# Fitting a nanobody to a greasy and charged helical surface

How does one small protein grip a surface that is greasy in one place and charged in the next? The target is a DUF3263 domain-containing protein from Actinomycetota. Its site, built from helices and loops, sets nonpolar Val18, Phe26, Phe45, Leu47 and Leu55 among charged Asp17, Arg19, Asp46 and Arg51, with Gln21, Gln22 and Gln44 offering hydrogen bonds. A binder must cover the greasy patches, pair the charges and satisfy the polar groups, all in one pose.

The binder is a nanobody, numbered sequentially along its chain. Here, structures and binding effects alike are computational inferences, not observations.

Target sequence: MSYPQDFAAAAEASGIDVRAQQILDFEREWWRYAGAKEQAVKEQFDLSPTRYYQLLNRVIDDEAALAYDPMLVKRLRRLRAARQRQRAENRLGADAR

Starting nanobody: QVQLVESGGGLVQPGGSLRLSCAASGSTSNIASMGWYRQAPGEQRESVASMTRGGLAAYADSVKGRFTISRDNAKNTVALQMNSLKPEDTAVYYCHAWEVNPDSDRDYWGQGTQVTVSS

At the start, CDR2 lies along the target's Val18, Gln22, Gln44 and Phe45, while CDR3 reaches Arg19, Leu47, Arg51 and Leu55. Each mutant below is compared with the incumbent, the best design so far.

## p.Pro102Glu

Binder Pro102, in CDR3, only grazes the target's Arg51. The edit swaps a rigid nonpolar residue for an acidic one. Does the mutant gain or lose affinity for the target?

It is predicted to gain affinity, and becomes the incumbent. Glu102 hydrogen-bonds to the target's Ser48, which probably helps, since proline's side chain cannot form such a bond. The gain comes despite lost packing on Gln22 by Thr52 and Leu56, and on Phe26 by Leu56.

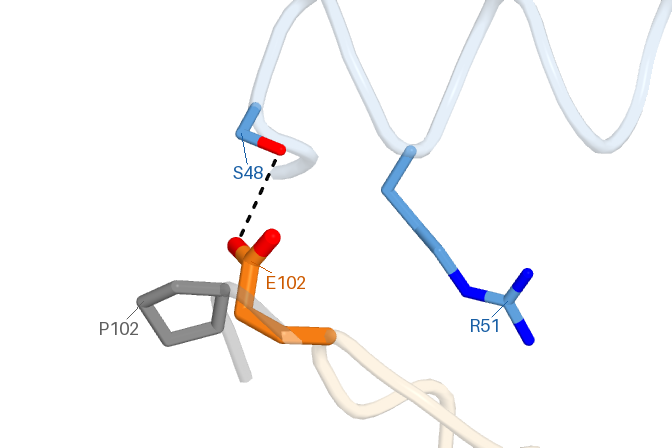
p.Pro102Glu beside target residues Ser48 and Arg51, with the old side chain gray, the new one orange and the target's residues blue. Throughout, dashed lines are the polar contacts of just the one model drawn; some don't hold up in repeat predictions, and the text doesn't count them.

## p.Thr52His, p.Arg53Leu and p.Ala58Pro

All three edits fall in CDR2. Thr52's side chain hydrogen-bonds to the backbone of the target's Gln44 and packs on Phe45. Arg53 forms a salt bridge with Asp46, and Ala58 rests on Val18 and Gln22. Do the edits improve binding, or are they a liability?

They are a serious liability: predicted binding is far weaker, and the incumbent stays. The model finds no dependable placement for the mutant, so its new contacts cannot be read. One likely cost is charge, because leucine cannot pair with Asp46, but the three edits are not separated.

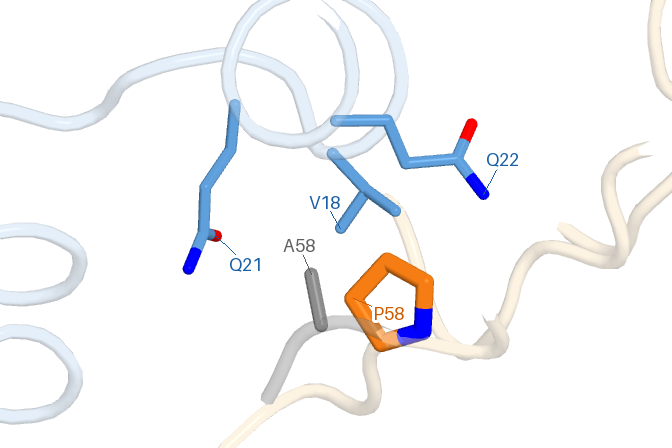
p.Ala58Pro beside target residues Val18, Gln21 and Gln22.

## p.Thr52Val, p.Ala58Ser and p.Glu102Arg

Thr52 still bonds to Gln44's backbone and packs on Phe45, Ala58 still sits on Val18 and Gln22, and Glu102 holds Ser48. The edits make position 52 nonpolar, position 58 polar and position 102 basic. Should this mutant be considered a downgrade from the incumbent?

Yes, a steep one by prediction, and the incumbent is kept. Again the modelled complex is too uncertain to show replacement contacts. Arg102 may bring positive charge close to the target's Arg51, but no single edit can be blamed.

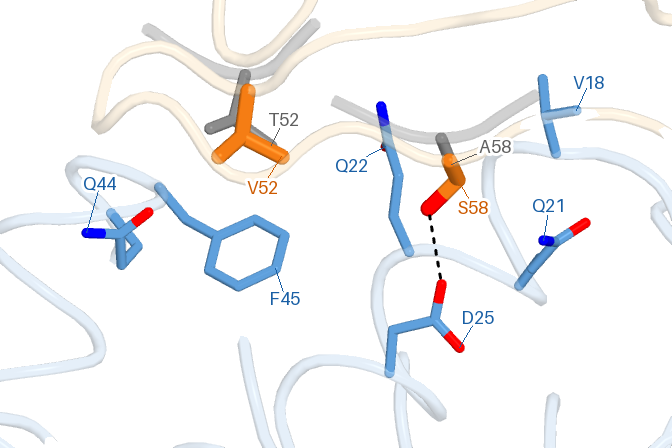
p.Thr52Val and p.Ala58Ser, with target residues Val18, Gln22, Gln44 and Phe45 among those drawn.

## p.Thr52Leu, p.Arg53Lys and p.Asp105Glu

Thr52 and Arg53 keep the contacts described above, and in CDR3 Asp105 forms salt bridges with the target's Arg51 and Arg58. Here position 52 becomes larger and nonpolar, while 53 and 105 keep their charges. Do these edits reduce the binder's affinity?

No, the prediction is that they raise it, and the mutant becomes the incumbent. Leu52 packs on Gln22, Gln44 and Phe45. Lys53 keeps the salt bridge with Asp46 and adds a backbone-to-backbone hydrogen bond with Gln44; Glu105 keeps both arginine partners. Nearby, Leu56 regains packing on Phe26 and its backbone bonds to Gln44. Extra nonpolar surface beside Phe45 plausibly helps, though the edits' shares are unknown.

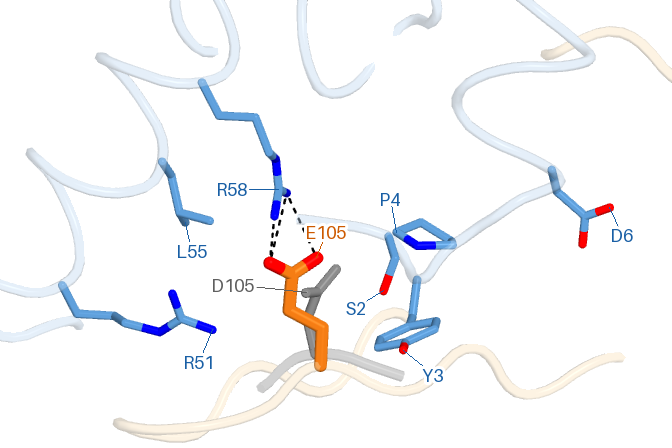
p.Asp105Glu, with target residues Arg51, Leu55 and Arg58 among those drawn.

## p.Gly54Glu

Gly54, in CDR2, has no side chain to offer, yet its backbone makes hydrogen bonds to the target's Gln44. The edit adds a long acidic side chain. What's the verdict?

Strongly unfavourable, with much weaker binding predicted; the incumbent remains. No trustworthy pose emerges, so the fate of the Gln44 bonds is unknown. The likely problem is size: glycine takes up very little room where the backbone runs against the target.

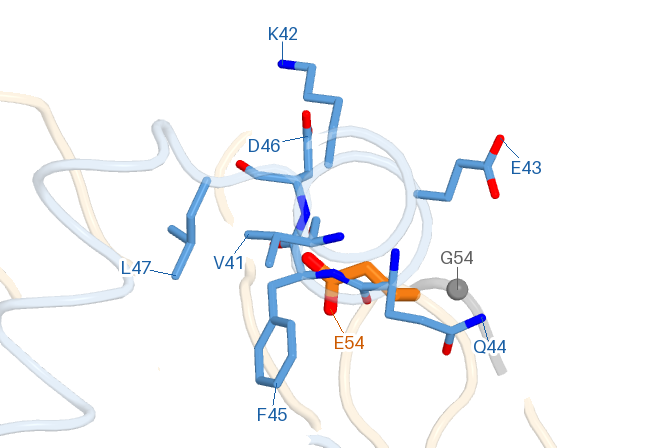
p.Gly54Glu laid onto the earlier design's pose, with target residues Glu43, Gln44 and Phe45 among those drawn.

## p.Ala57Ser

Ala57, also in CDR2, makes only slight contact with the target's Gln22. Serine is nearly as small but polar. Does the mutant gain or lose affinity?

Neither: predicted affinity is about the same, and the incumbent is not replaced. Ser57 touches Gln22 just as lightly. A small change at a residue that contributes little contact would be expected to matter little.

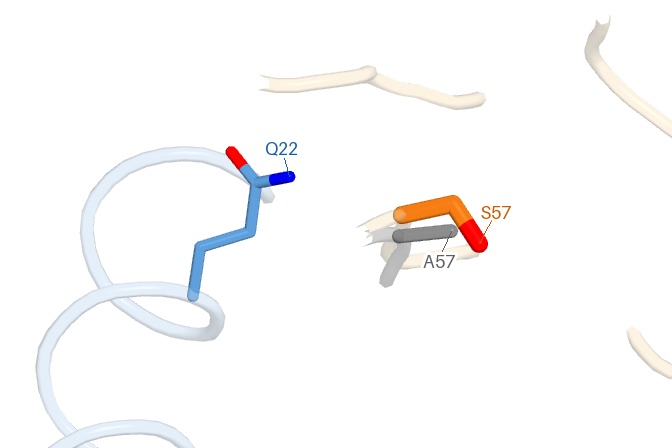
p.Ala57Ser beside target residue Gln22.

## p.Lys53Pro, p.Trp98Phe and p.Ser104Thr

Lys53 pairs with the target's Asp46 and shares a backbone hydrogen bond with Gln44. In CDR3, Trp98 packs on Arg19 and Leu55, and Ser104's backbone bonds to Arg51. Do the edits improve binding, or are they a liability?

A liability, and a large one in the prediction; the incumbent holds. The modelled interface is not reliable enough to list new contacts. Proline has no charge for Asp46, and phenylalanine offers less aromatic surface than tryptophan; either could contribute, but the result belongs to the set.

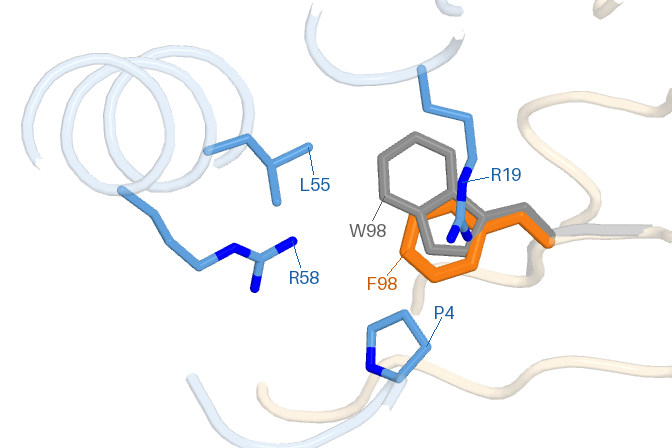
p.Trp98Phe laid onto the earlier design's pose, with target residues Pro4, Arg19, Leu55 and Arg58.

## p.Ser33Tyr

Ser33, in CDR1, lightly touches the target's Arg19. The edit puts a large aromatic ring there. Is this mutant a downgrade from the incumbent?

Yes, a severe downgrade is predicted, so the incumbent stays. Tyr33 does pack on Arg19, but the binder's Tyr37 loses its hydrogen bond to that arginine, and Ser47 loses its packing on Asp17 and its bond to Val18's backbone. The bulky ring probably disturbs these neighbours, costing more than it brings.

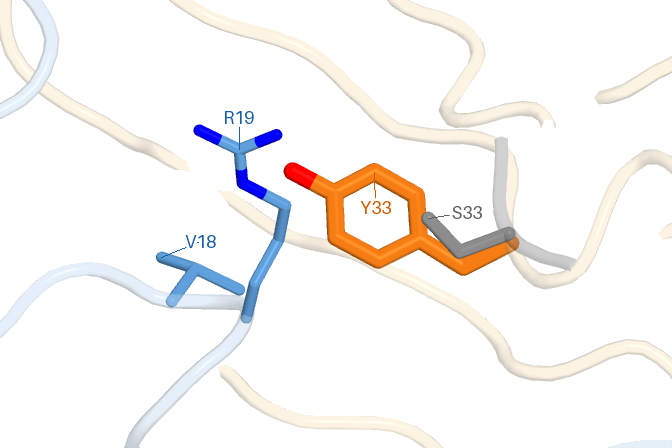
p.Ser33Tyr beside target residues Val18 and Arg19.

## p.Gly54Arg, p.Leu56Val and p.Asp103Leu

Gly54 bonds to Gln44 through its backbone. Leu56 makes backbone bonds to Gln22 and Gln44 and packs on Gln22 and Phe26. Asp103, in CDR3, only brushes Arg51. Do these edits reduce affinity?

Yes, affinity is predicted to fall, and the incumbent is retained. Arg54 reaches the target's Glu43 and packs on Gln44, but Val56 keeps only the bond to Gln22, Leu103 finds no lasting partner, and Leu52 loses its packing on Gln44. The reduced packing around CDR2 may outweigh Arg54's new contacts, though the edits are not tested apart.

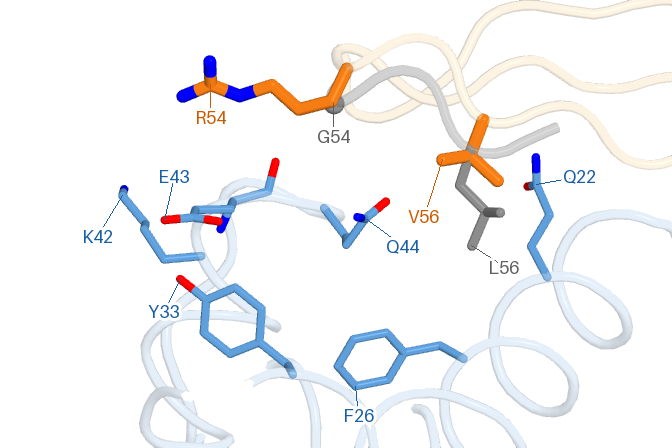
p.Gly54Arg and p.Leu56Val, with target residues Gln22, Phe26, Glu43 and Gln44 among those drawn.

## p.Leu56Ile, p.Asp103Ser and p.Glu105Thr

Leu56 and Asp103 keep the roles just described, while Glu105 forms salt bridges with the target's Arg51 and Arg58. The edits reshape one nonpolar side chain and remove two negative charges. What's the verdict?

Unfavourable, with weaker binding predicted; the incumbent survives. Ile56 keeps its backbone bonds but packs on Tyr33 and Gln44 instead of Gln22 and Phe26. Ser103 still barely meets Arg51, and Thr105 has only faint contact with Ser2 and Arg51. Uncharged threonine cannot replace the salt bridges, a likely but unisolated cost.

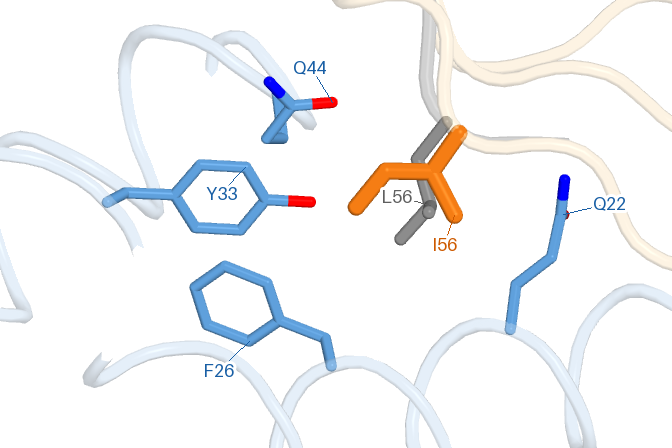
p.Leu56Ile beside target residues Gln22, Phe26, Tyr33 and Gln44.

## p.Ser33Gly, p.Ser50Val and p.Leu56Ser

Ser33 lightly touches Arg19. Ser50, in CDR2, packs on Val18 and hydrogen-bonds to Gln22 through both backbone and side chain. Leu56 packs on Gln22 and Phe26. Does the mutant gain or lose affinity?

It loses a great deal, according to the prediction, and the incumbent stands. No firm pose supports a reading of the new contacts. Valine cannot supply Ser50's side-chain hydrogen bond, and serine offers little nonpolar surface at 56; both are plausible costs, but the edits arrive together.

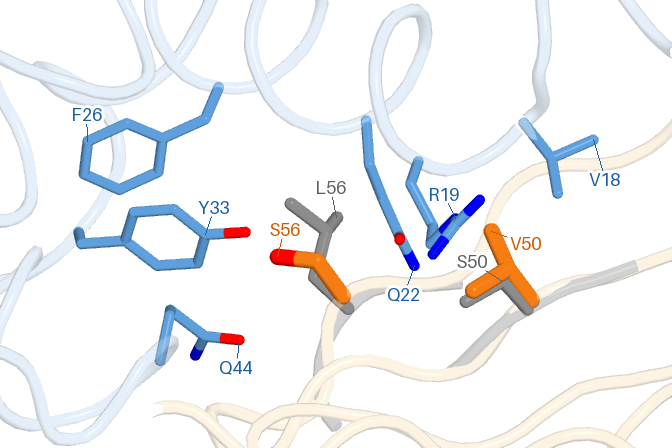
p.Ser50Val and p.Leu56Ser laid onto the earlier design's pose, with target residues Val18, Gln22, Phe26 and Gln44 among those drawn.

## p.Gly55Gln, p.Ala58Val and p.Tyr59Ser

In CDR2, Gly55 skims the target's Gln44, Ala58 packs on Val18 and Gln22, and Tyr59's backbone bonds to Gln21. Do the edits improve binding, or are they a liability?

They are a liability: weaker binding is predicted, and the incumbent stays. The binder shifts on the target. Gln55 still only skims Gln44, Val58 moves to Asp25, and Ser59 has no stable contact. Ala32, Ser33 and Tyr37 gain contacts with Phe45, Gln22 and Val18 respectively, but Tyr37 loses its bonds to Asp17 and Arg19. The larger side chain at 58 may help drive the shift, though its companions could too.

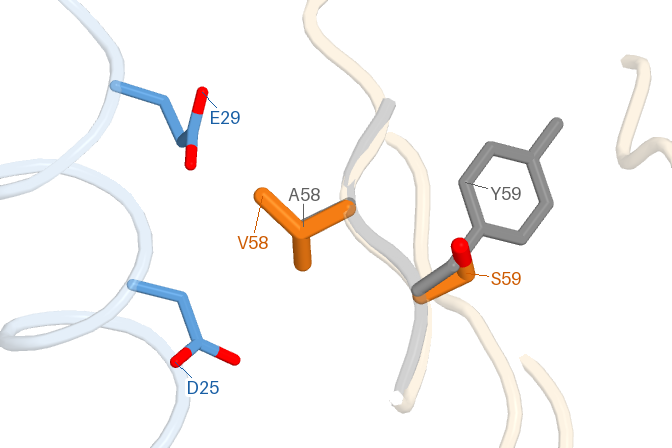
p.Ala58Val and p.Tyr59Ser, with the old binder laid onto the new pose and target residues Asp25 and Glu29 drawn.

## p.Ala32Val, p.Ser33Thr and p.Met51His

These residues sit at the edge of contact: in CDR1, Ala32 near the target's Phe45 and Ser33 near Arg19; in CDR2, Met51 near Gln22. Is the mutant a downgrade from the incumbent?

No, it is a predicted upgrade and becomes the incumbent. Val32 packs on Phe45 and Leu47, Thr33 lightly touches Arg19 and Gln22, and His51 still barely meets Gln22. Leu56 trades packing on Phe26 for packing on Gln44. More nonpolar surface at 32 likely suits its greasy neighbours, but the three edits share the credit.

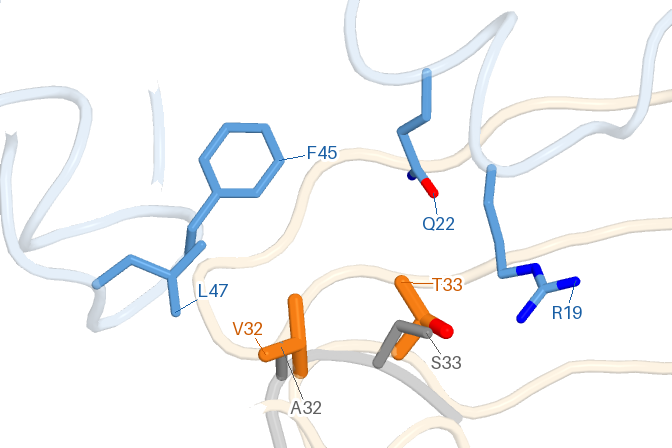
p.Ala32Val and p.Ser33Thr beside target residues Arg19, Gln22, Phe45 and Leu47.

## p.Ser50Leu

Ser50 packs on the target's Val18 and bonds to Gln22 through backbone and side chain. The edit makes this residue larger and nonpolar. Does it reduce affinity?

Yes, by a wide margin in the prediction, and the incumbent is unchanged. Leu50 packs on Val18 and Arg19, but both bonds to Gln22 vanish, and Ser47 loses its packing on Asp17. The added greasy contact apparently does not repay the lost hydrogen bonding.

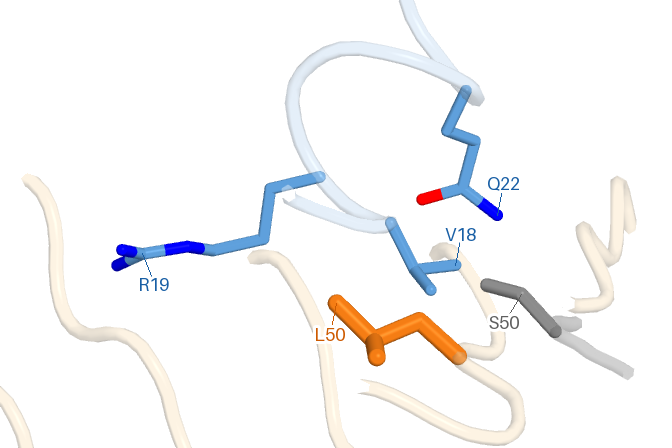
p.Ser50Leu beside target residues Val18, Arg19 and Gln22.

## p.Ala58Pro, p.Val100Ala and p.Asp103Asn

Ala58 now packs on Gln22 alone. In CDR3, Val100 packs on the target's Leu47 and Arg51, and Asp103 grazes Arg51. What's the verdict on the three edits?

Clearly unfavourable, with far weaker binding predicted; the incumbent stays. The pose shifts: Pro58 packs on Asp25, Ala100 hardly meets Leu47, and Asn103 still only grazes Arg51. Thr33 gains contact with Gln22 and Tyr37 with Val18, while Tyr37 loses its bonds to Asp17 and Arg19. Alanine's smaller nonpolar surface probably weakens the hold on Leu47, but the shift cannot be assigned to one edit.

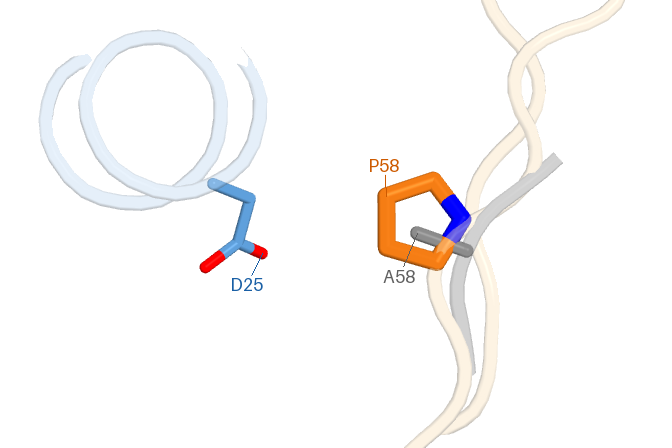
p.Ala58Pro, with the old binder laid onto the new pose and target residue Asp25 drawn.

## p.Gly55Arg

Gly55's backbone now hydrogen-bonds to the target's Gln44. The edit adds a long basic side chain. Does the mutant gain or lose affinity?

Neither; affinity is predicted to stay about the same, and the incumbent is kept. Arg55 preserves the backbone bond. Lys53 gains a backbone-to-backbone bond with Gln44 while Gly54 loses one of its own bonds there, an exchange that may explain the balance.

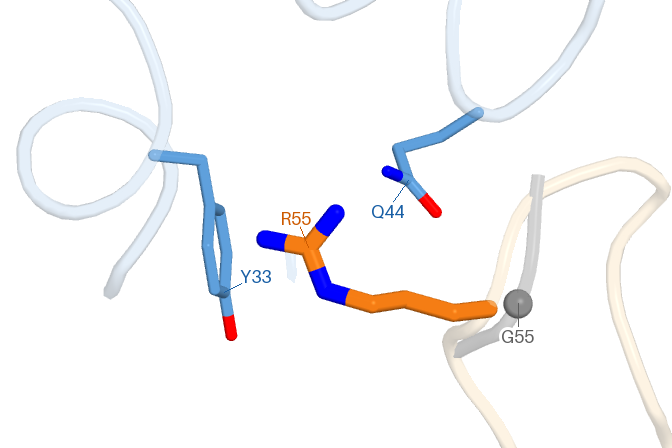
p.Gly55Arg beside target residues Tyr33 and Gln44.

## p.Glu102Pro

Glu102 hydrogen-bonds to the target's Ser48. This edit restores the starting residue in a binder that has since changed elsewhere. Does it improve binding, or is it a liability?

Neither; it is predicted to be neutral, and the incumbent stays. Pro102 loses the bond to Ser48, but its backbone bonds to Arg51. One hydrogen bond probably makes up for the other in this context.

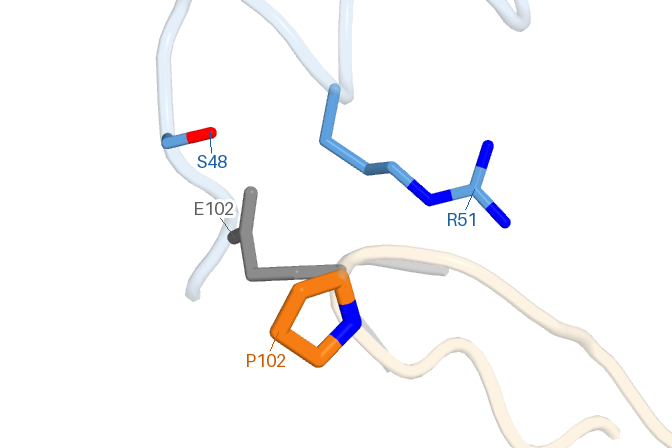
p.Glu102Pro beside target residues Ser48 and Arg51.

## The best design

The overall best is the mutant that introduced Val32, Thr33 and His51, which also carries Leu52, Lys53, Glu102 and Glu105. It is predicted to bind far better than the starting nanobody.

Final nanobody: QVQLVESGGGLVQPGGSLRLSCAASGSTSNIVTMGWYRQAPGEQRESVASHLKGGLAAYADSVKGRFTISRDNAKNTVALQMNSLKPEDTAVYYCHAWEVNEDSERDYWGQGTQVTVSS

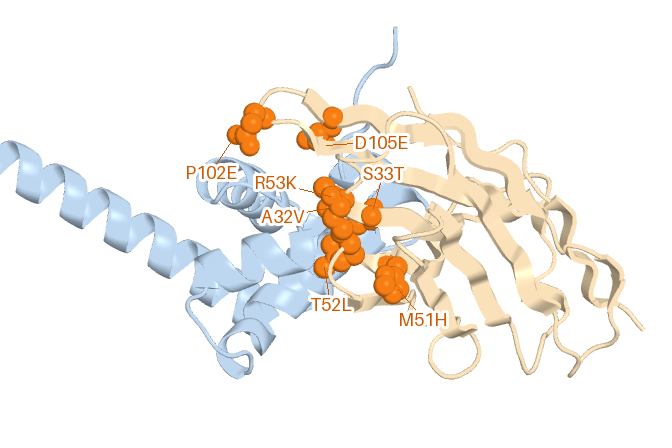
The whole final complex, with the target pale blue, the binder pale orange and the side chains that differ from the start as orange spheres.

## What this target wants from a binder

The predictions favor a CDR2 that lies close to the target. Small, polar Ser50 suits Val18 and Gln22; leucine alone there is heavily penalized. Gly54 is best left alone, since glutamate by itself is very costly and arginine appears in a losing set. Gly55 is more forgiving, as arginine is neutral. Leucine at 52 and a basic residue at 53 suit Phe45 and Asp46, though their benefit is seen only in combination. Leu56 and Ala58 are safest kept: every replacement tried sits in a losing set, never alone.

In CDR1, the predictions favor nonpolar Val32 against Phe45 and Leu47, and a small residue at 33 rather than tyrosine. In CDR3, an acidic residue at 105 suits Arg51 and Arg58, while Trp98 and Val100 offer nonpolar surface to Leu55 and Leu47. Asp107 pairs with Arg19 but is never varied. Position 102 depends on context: glutamate helps early, yet proline does as well later.

What to avoid is bulk where the backbone sits close, loss of charge opposite Asp46 or the arginines, and greasy gains paid for with hydrogen bonds to Gln22. A new contact is not enough if its neighbours lose theirs.